The target is a bacterial DUF3221 domain-containing protein, or possibly one domain of it: MIPVFALCLLAACSARKEATRPLTPGVEVVQCTLASNREFVGVLFRTTGPERYDPERMEAYLIDEATGEKYPVVRLQRIGRIAEFTTPGEKGVHHVMFRNREGKLKVGSYVTVVIGPGRQERVLIGE

The starting design is a 70-residue minibinder with three helices: SSEELLEAVARIGEEIAEEFHREGKPLAENLDEFYARVAERLRREMPSYPEESIEFAIEYLKRRLRSYMQ

Predicted starting complex, target first:
């Protein structure tokens, strides 16, 4: 019995010609939590594709899925300058923080995490 | 606000990393001393902040630098 193949064919029919590279998440969120008395949302994530993560250059933000409101990444260029004195590494687990203006995001909020070309929807803020 | 502490820890970290460089002391091999010096100076410059906030700023710096070294 092979009824499952029909569902796979429906997914394939939505592909567009202009999409020349695979639509895969290059980012896998490991943890998403509030920090510093709800002033920030901290995200731990892995990079899983060929894309390089550059914490000082790539756009990053959260989208509150309830409101559509965006929350920007905390980016401090001086940390990149400190890192020039270290041995570079671009694989593994990375940490970024997002500003939680007015404390609107709470434990139980769902966010979309956007980091460069990578995105993951339905991320639950835990504690 | 804790954001002011993050800006301060980043500035102090850069200053101390430059001091290590001038001393010929590789940062990657002396990270414990580096973080200790950053923490000491941050506490001295920002004495009105509670220890928990200072520790948060230092941990943020550690996590960010770890991303570059992994």
């Amino acid at each position: 019995m092979i009824p499952v193949f029909a569902l796979c064919l429906l997914a394939a029919c939505s592909a567009r010609k202009e999409a020349t590279r695979p639509l895969t998440p290059g980012v896998e969120v490991v943890q998403c939590t509030l920090a510093s008395n709800r002033e920030f949302v901290g995200v731990l994530f892995r990079t899983t594709g060929p894309e390089r993560y550059d914490p000082e250059r790539m756009e990053a933000y959260l989208i509150d899925e309830a409101t559509g409101e965006k929350y920007p990444v905390v980016r401090l260029q001086r940390i990149g300058r400190i890192a020039e004195f270290t041995t570079p590494g671009e694989k593994g687990v990375h940490h970024v923080m997002f500003r939680n203006r007015e404390g609107k995001l709470k434990v139980g909020s769902y966010v979309t995490v956007v980091i460069g070309p990578g995105r993951q929807e339905r991320v639950l803020i835990g504690e | 606000s804790s954001e002011e502490l993050l800006e301060a820890v980043a500035r102090i970290g850069e200053e101390i990393a430059e001091e290590f460089h001038r001393e010929g002391k590789p940062l990657a091999e002396n990270l414990d001393e580096f973080y200790a010096r950053v923490a000491e100076r941050l506490r001295r410059e920002m004495p009105s902040y509670p220890e928990e906030s200072i520790e948060f700023a230092i941990e943020y710096l550690k996590r960010r630098l770890r991303s570059y070294m992994q």

The site centers on a helical stretch of the target, R78 to F85, which presents hydrophobic I79, I82 and F85 alongside positively charged R78 and R81. Around it lie a loop from T86 to V93 and strands bearing F40, H95, M97 and R99. The binder meets this surface mainly through its first and third helices.

Every structure and outcome here is computed, and none rests on a binding measurement. Each variant is built on the template, the best design up to that point. Mutations always refer to the binder.

## Variant 1

S2M, G13A, R64E and Q70N are made together. Binder S2 hydrogen-bonds to target S36 and E39, and G13 grazes target I82. R64 forms a salt bridge with target E56, while Q70 shares a backbone hydrogen bond with target E90.

This binder is predicted to underperform the template by a wide margin. It cannot be placed reliably on the target, and no single mutation can be blamed.

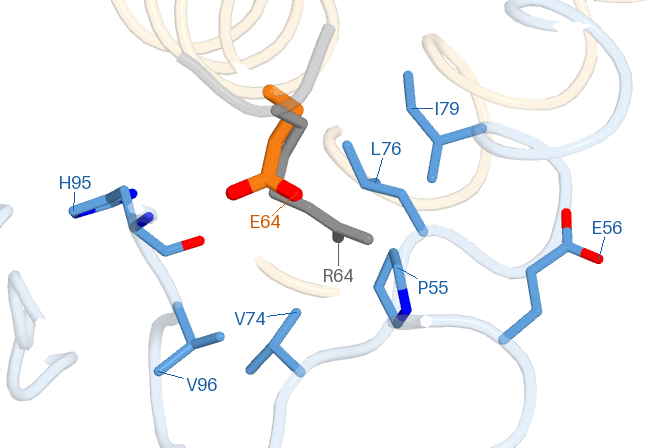
R64E near target E56, I79 and H95, with the old side chain gray, the new one orange and target residues blue. Here and below, any dashes link polar atoms that lie close in one sampled model; the description keeps to bonds found in a majority of the models.

## Variant 2

L27I alters a leucine resting against target F85 and T86, and R63N replaces an arginine that touches and hydrogen-bonds to target H95.

The modelled interaction loses much of the template's strength, and its geometry becomes uncertain. Isoleucine branches closer to the backbone and may fit poorly, or asparagine may be too short and polar to cover target H95.

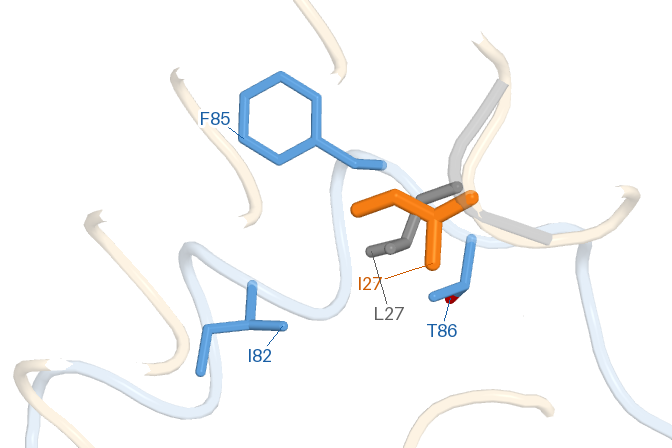
L27I beside target I82, F85 and T86.

## Variant 3

The mutations are E14D, A17G, H21E and F34Y. Binder E14 forms salt bridges with target R78 and R81, A17 and H21 lie against target F85, and F34 brushes target I82.

According to the structural model, they sharply decrease binding, leaving no dependable arrangement. Aspartate keeps the charge but may lack the reach, while glycine removes a methyl group and tends to loosen helices.

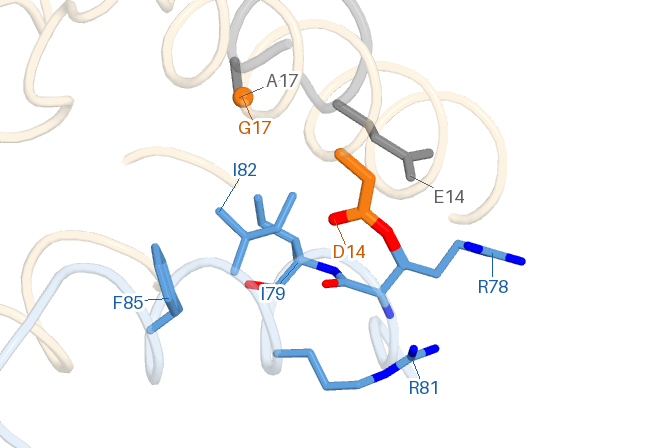
E14D and A17G with target R78, R81, I82 and F85.

## Variant 4

E3A, L6Q, L65H and Y68E are combined. Binder E3 pairs with target R99, L6 touches target F40, and L65 contacts target I82 and A83. Y68 lies against target P55 and A83 and hydrogen-bonds to target E56 and G89.

These changes seem to hurt predicted binding badly, and no trustworthy complex emerges. Losing a salt bridge while making three largely hydrophobic side chains polar is a plausible cause.

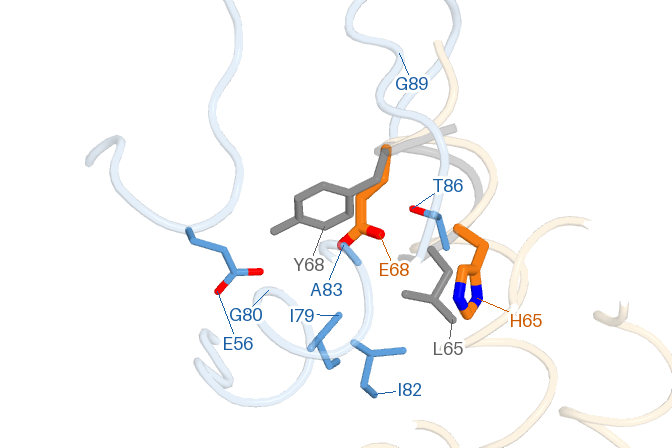
Y68E and L65H, laid onto the template's pose, near target E56, I82, A83 and G89.

## Variant 5

This variant carries A28Q, I58V, R63M and Q70N. Binder A28 only skims target F85, and I58 makes no lasting target contact. R63 engages target H95, and the backbone of Q70 bonds to target E90.

The binder is predicted to outbind the template by far, and all four mutations are carried forward. Q28 reaches target T86 and T87, hydrogen-bonding to the backbone of T87. M63 still lies against target H95, without the hydrogen bond, and binder L61 gains contact with target I79. N70 only grazes the target loop, and V58 stays off the interface. The longer, polar side chain at 28 is an appealing explanation, but it is not tested alone.

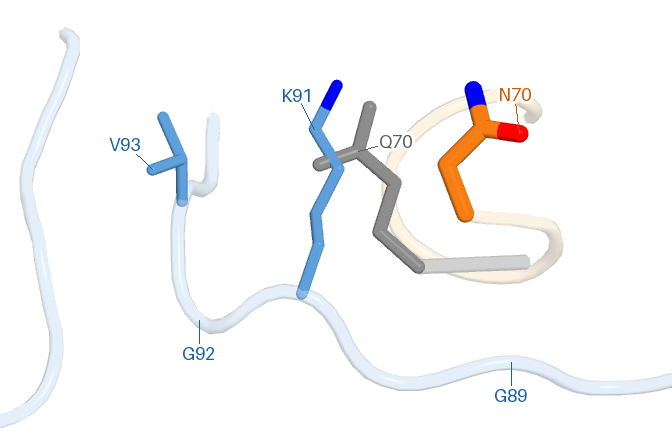
Q70N beside target G89, K91, G92 and V93.

## Variant 6

Q28Y replaces the glutamine at target T86 and T87. Y68V replaces the tyrosine that now rests against target G80 and A83, its backbone bonded to target G89.

The predicted interaction loses a great deal of strength, with no clear binding mode. Tyrosine may not reproduce the glutamine's hydrogen bond, and valine is probably too small to cover the surface beneath the old ring.

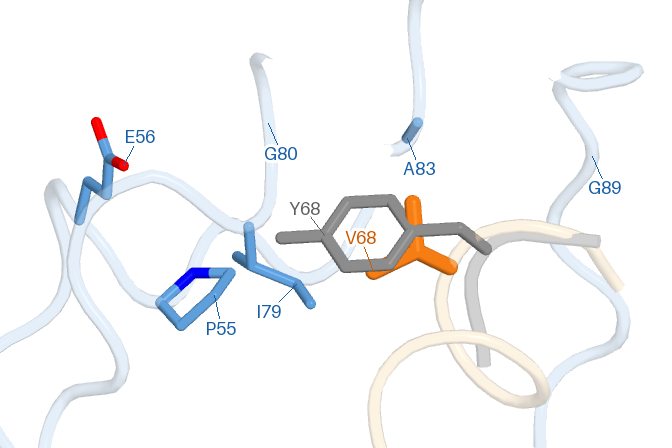
Y68V near target P55, G80, A83 and G89.

## Variant 7

E18R reverses the charge of a first-helix residue lying against target F85.

In the structural model, E18R increases binding, and it joins the template. R18 keeps the contact with target F85 but brings its positive charge near target R81, which would ordinarily be unfavorable. Binder A10 gains contact with target L76, and binder S67 bonds to the backbone of target H95, while binder Y60 and L61 lose contact with target H95 and I79, respectively. These contacts do not clearly explain the gain.

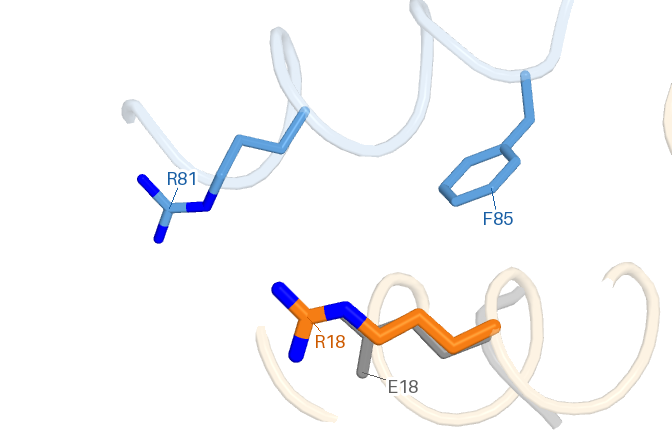
E18R with target R81 and F85.

## Variant 8

L6M, E7H, E14A and Y68R come together. Binder L6 touches target F40, E7 skims target L76, and E14 bridges target R78 and R81. Y68 covers target P55, G80 and A83 and hydrogen-bonds to target E56 and G89.

The changes appear to hurt severely, and the prediction settles on no reliable complex. Alanine cannot form the salt bridges, and flexible arginine may be a poor substitute for a flat ring.

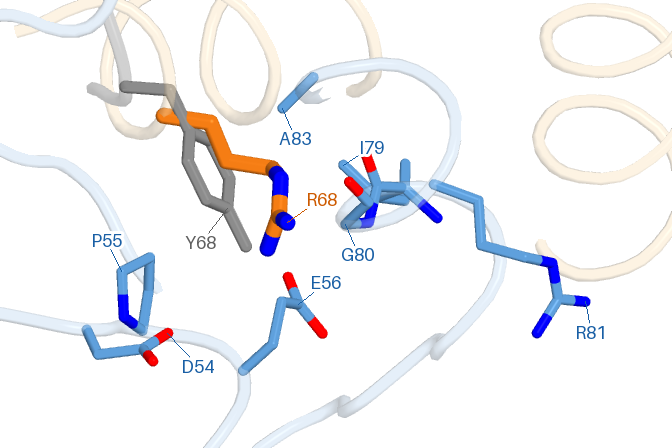
Y68R, superimposed on the template's pose, near target P55, E56, G80 and A83.

## Variant 9

The mutations are E14D, F56D, L65N and Y68L. Besides the arginine-binding E14 and the ring of Y68, they affect F56, which contacts target A35, S36, F40 and M97, and L65, which contacts target I82 and A83.

This binder is expected to fall far short of the template, and its placement is doubtful. Aspartate and asparagine would be costly to bury against largely nonpolar surfaces, though the other mutations may also contribute.

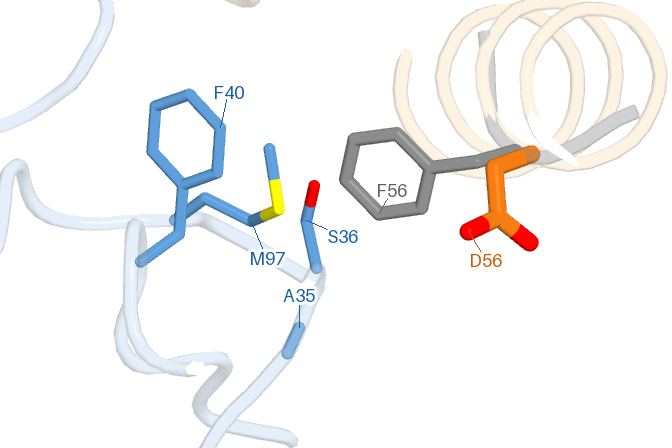
F56D, laid onto the template's pose, with target A35, S36, F40 and M97.

## Variant 10

E3Q, A10D, L27A and L65Y are made together. Binder E3 pairs with target R99, and A10 sits against target L76, R78 and I79. L27 touches target F85 and T86, and L65 touches target I82 and A83.

The computed interaction is far weaker than the template's and has no well-defined geometry. Aspartate may crowd a snug, partly hydrophobic spot. The lost charge at 3, lost bulk at 27 and added bulk at 65 are also suspects.

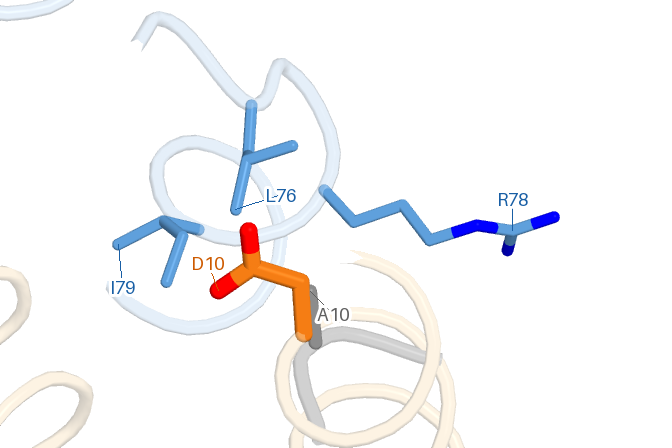
A10D, placed on the template's pose, near target L76, R78 and I79.

## Variant 11

V9M lengthens a residue with no persistent target contact. R64E reverses the charge of the arginine that touches target P55 and I79 and pairs with target E56.

According to the model, the pair increases binding, and both mutations are kept. M9 lightly touches target L76 and I79. E64 gives up the salt bridge but stays against target I79 and hydrogen-bonds to target H95. Binder F34 gains contact with target I82, and binder Y60 touches target H95 and bonds to the backbone of target V74, while binder S2, L6 and N70 lose some contacts.

Closer packing around the target's helix may explain the gain, though the credit cannot be divided. R64E and Q70N both appeared in variant 1, so neither is inherently harmful.

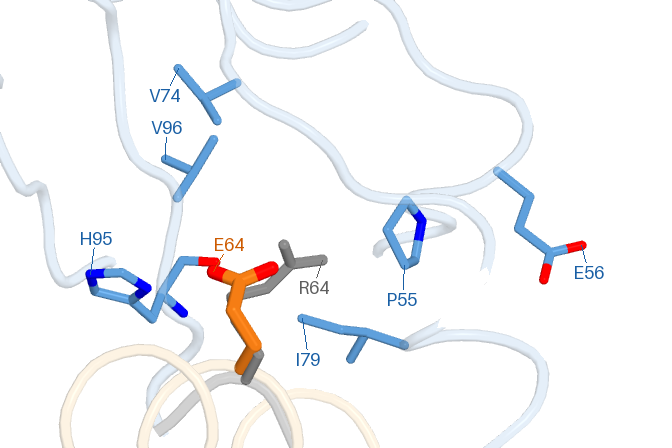
R64E among target P55, E56, I79 and H95.

## Variant 12

E14Y, A17Q, F34L and N70Y are combined. Binder E14 pairs with target R78 and R81, A17 touches target F85, and F34 touches target I82. N70 now lies along target G89 and K91, bonding to the backbone of K91.

These changes seem to hurt predicted binding greatly. Y14 still touches both target arginines but forms no salt bridges, and Q17 remains against target F85. L34 and Y70 make only glancing contacts, and the hydrogen bond at 70 disappears. The pattern suggests that touching the arginines cannot replace pairing with them, although E14Y is not isolated.

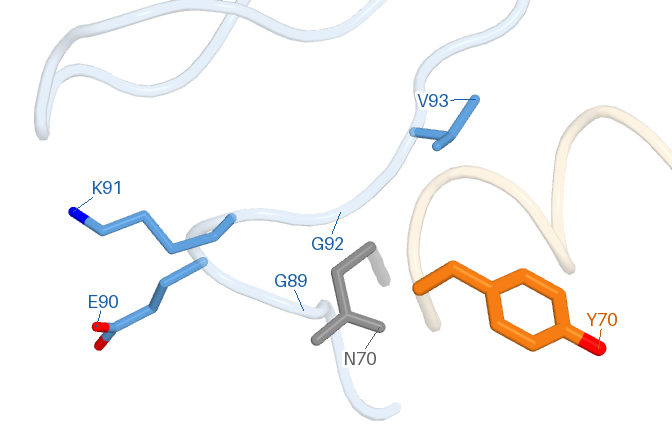
N70Y beside target G89, K91 and G92.

## Variant 13

E3R replaces the glutamate paired with target R99, and G13A adds a methyl group where the binder grazes target I82.

The binder is predicted to underperform the template heavily. R3 sets a positive charge near target R99, turning attraction into probable repulsion. A13 still only grazes target I82, but binder F34 loses that contact as binder E14 and A17 gain it. The charge reversal is the simplest explanation, yet G13A was also in variant 1 and may disturb the fit.

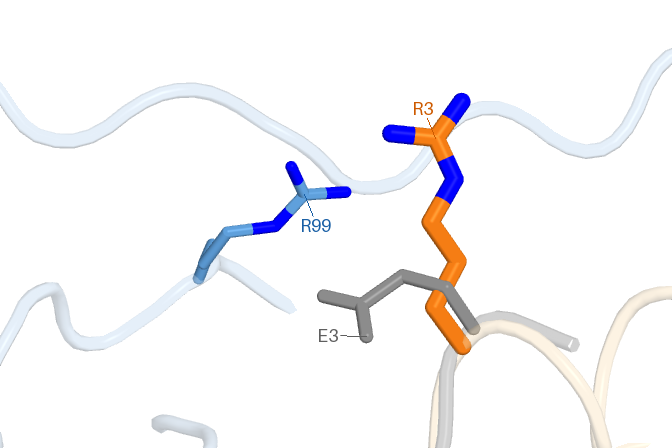
E3R next to target R99.

## Variant 14

R11A shortens a first-helix arginine that rests against target R78.

The modelled interaction keeps roughly the template's strength, and the mutation is not adopted. A11 still touches target R78, although binder L65 loses contact with target I79. The arginine's length and charge apparently contribute little.

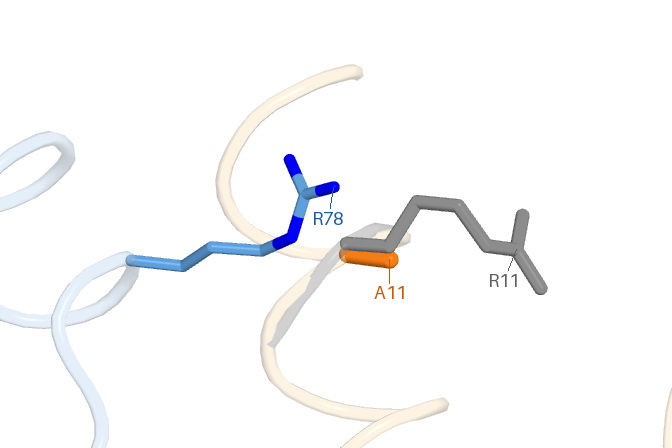
R11A next to target R78.

## Variant 15

E3R and E14K replace the glutamates that pair with target R99 and with target R78 and R81, respectively.

The model indicates a steep decrease in binding and gives no credible placement. Both new side chains would present positive charges to arginines, so electrostatic repulsion is the likely cause.

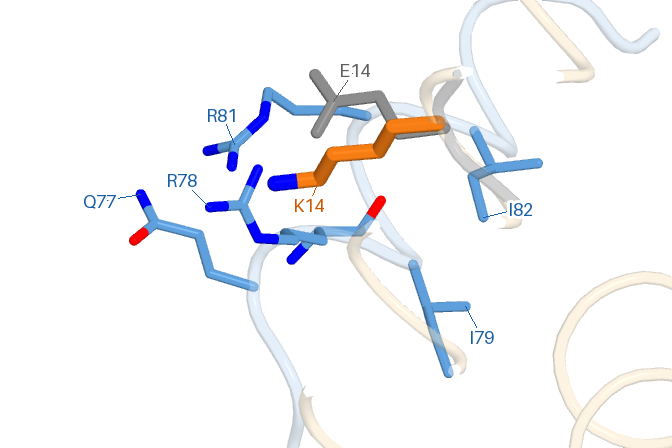
E14K, laid onto the template's pose, near target R78, R81 and I82.

## Variant 16

The mutations are L27S, F34I, F56E and N70D. Binder L27 contacts target F85 and T86, F34 contacts target I82, and F56 contacts target S36, F40 and M97. N70 bonds to the backbone of target K91.

Together they seem to hurt predicted binding considerably, leaving the arrangement unresolved. Serine and glutamate probably strip hydrophobic cover from separate parts of the site, and aspartate lacks asparagine's hydrogen-bond donor.

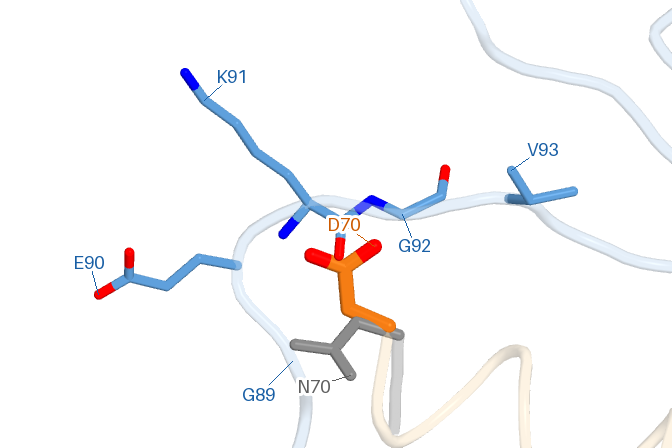
N70D, superimposed on the template's pose, beside target G89, E90 and K91.

## Variant 17

S2N, R18K, F34I and E64P are made together. Binder S2 bonds to target E39 and touches target F40, R18 lies against target F85, and F34 against target I82. E64 touches target I79 and bonds to target H95.

This binder is expected to trail the template by far, and it cannot be positioned with confidence. Proline is the leading suspect, since it would likely distort the third helix and cannot form the side-chain hydrogen bond.

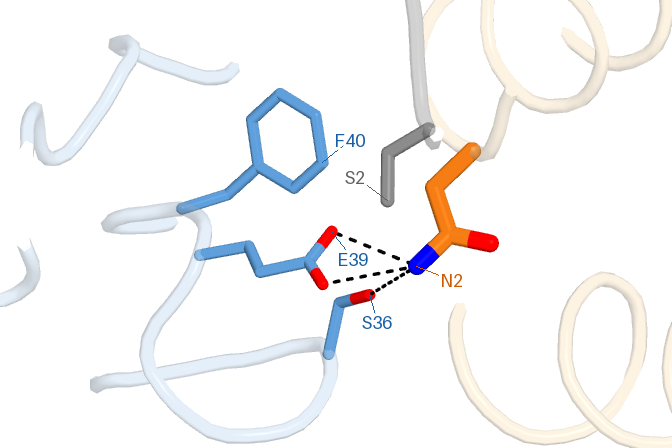
S2N near target S36, E39 and F40.

## Variant 18

S2M replaces the serine bonded to target E39, and E55R changes a third-helix residue with no regular target contact.

The predicted interaction loses strength, though less dramatically than in variant 17. M2 touches target F40 but loses the hydrogen bond, and R55 stays off the interface. Binder A10, Q28 and Y60 each lose a contact. The missing serine hydroxyl may account for the decline, although an indirect effect of E55R remains possible.

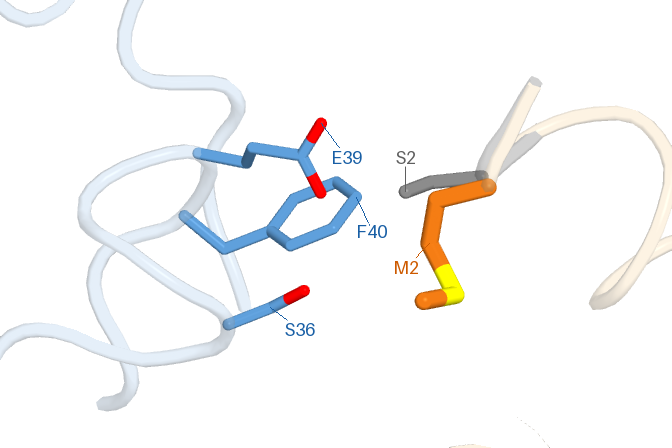
S2M near target S36, E39 and F40.

## Variant 19

R11A, at the arginine touching target R78, is paired with P50S, in a binder loop without lasting target contact.

According to the model, these leave binding essentially unaffected, and the template stands. A11 again touches target R78, S50 stays off the interface, and binder E7 takes over from A10 in contacting target L76. Both substitutions appear to be tolerated.

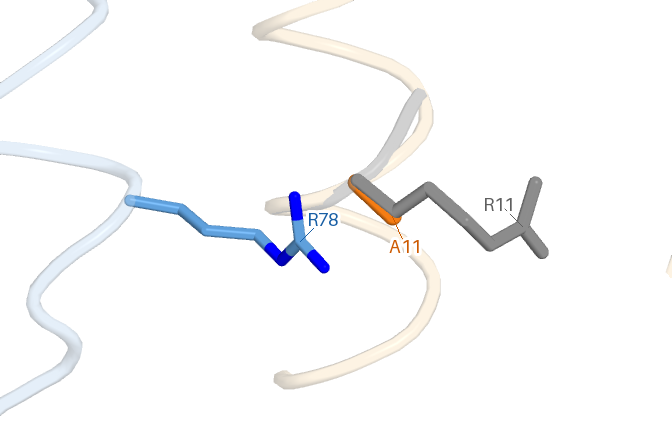
R11A beside target R78.

## The final design

The best design is variant 11, which carries V9M, E18R, A28Q, I58V, R63M, R64E and Q70N. Its interface is modelled with confidence, and it is predicted to bind far better than the starting design.

Its sequence is: SSEELLEAMARIGEEIAREFHREGKPLQENLDEFYARVAERLRREMPSYPEESIEFAVEYLKMELRSYMN

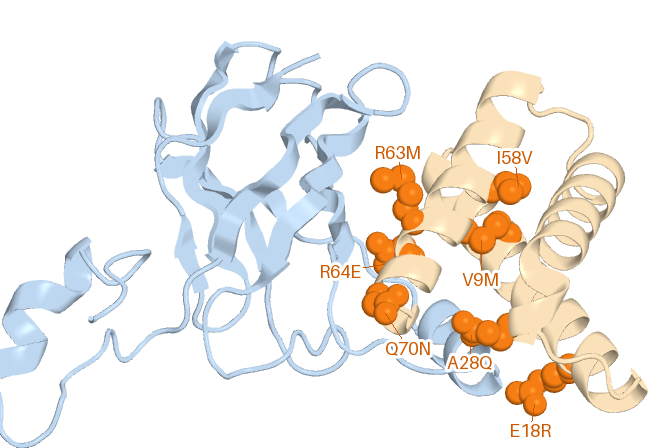
The final complex, with the target pale blue, the binder pale orange and side chains that differ from the start as orange spheres.

## What the target asks of a binder

Because most mutations are tested in groups, preferences at individual positions remain inferences. The predictions favor glutamate at binder position 3, facing target R99, and at 14, facing target R78 and R81. They also favor hydrophobic cover: binder L27 on target F85, F34 and L65 on target I82, F56 on target F40 and M97, and Y68 across target P55, G80 and A83. Small residues appear to suit positions 10 and 13.

Around this core, the favored design makes hydrogen bonds from binder S2 to target E39, Q28 to target T87, E64 to target H95 and N70 to target K91. It also has methionine at 9 and 63, while arginine is preferred to glutamate at 18 despite the nearby target R81. Position 11 accepts either arginine or alanine.

The predictions argue against removing or reversing the charges at 3 and 14, shortening the glutamate at 14, putting polar or charged groups at 10, 27, 56 and 65, giving up the ring at 68, or placing proline within the third helix.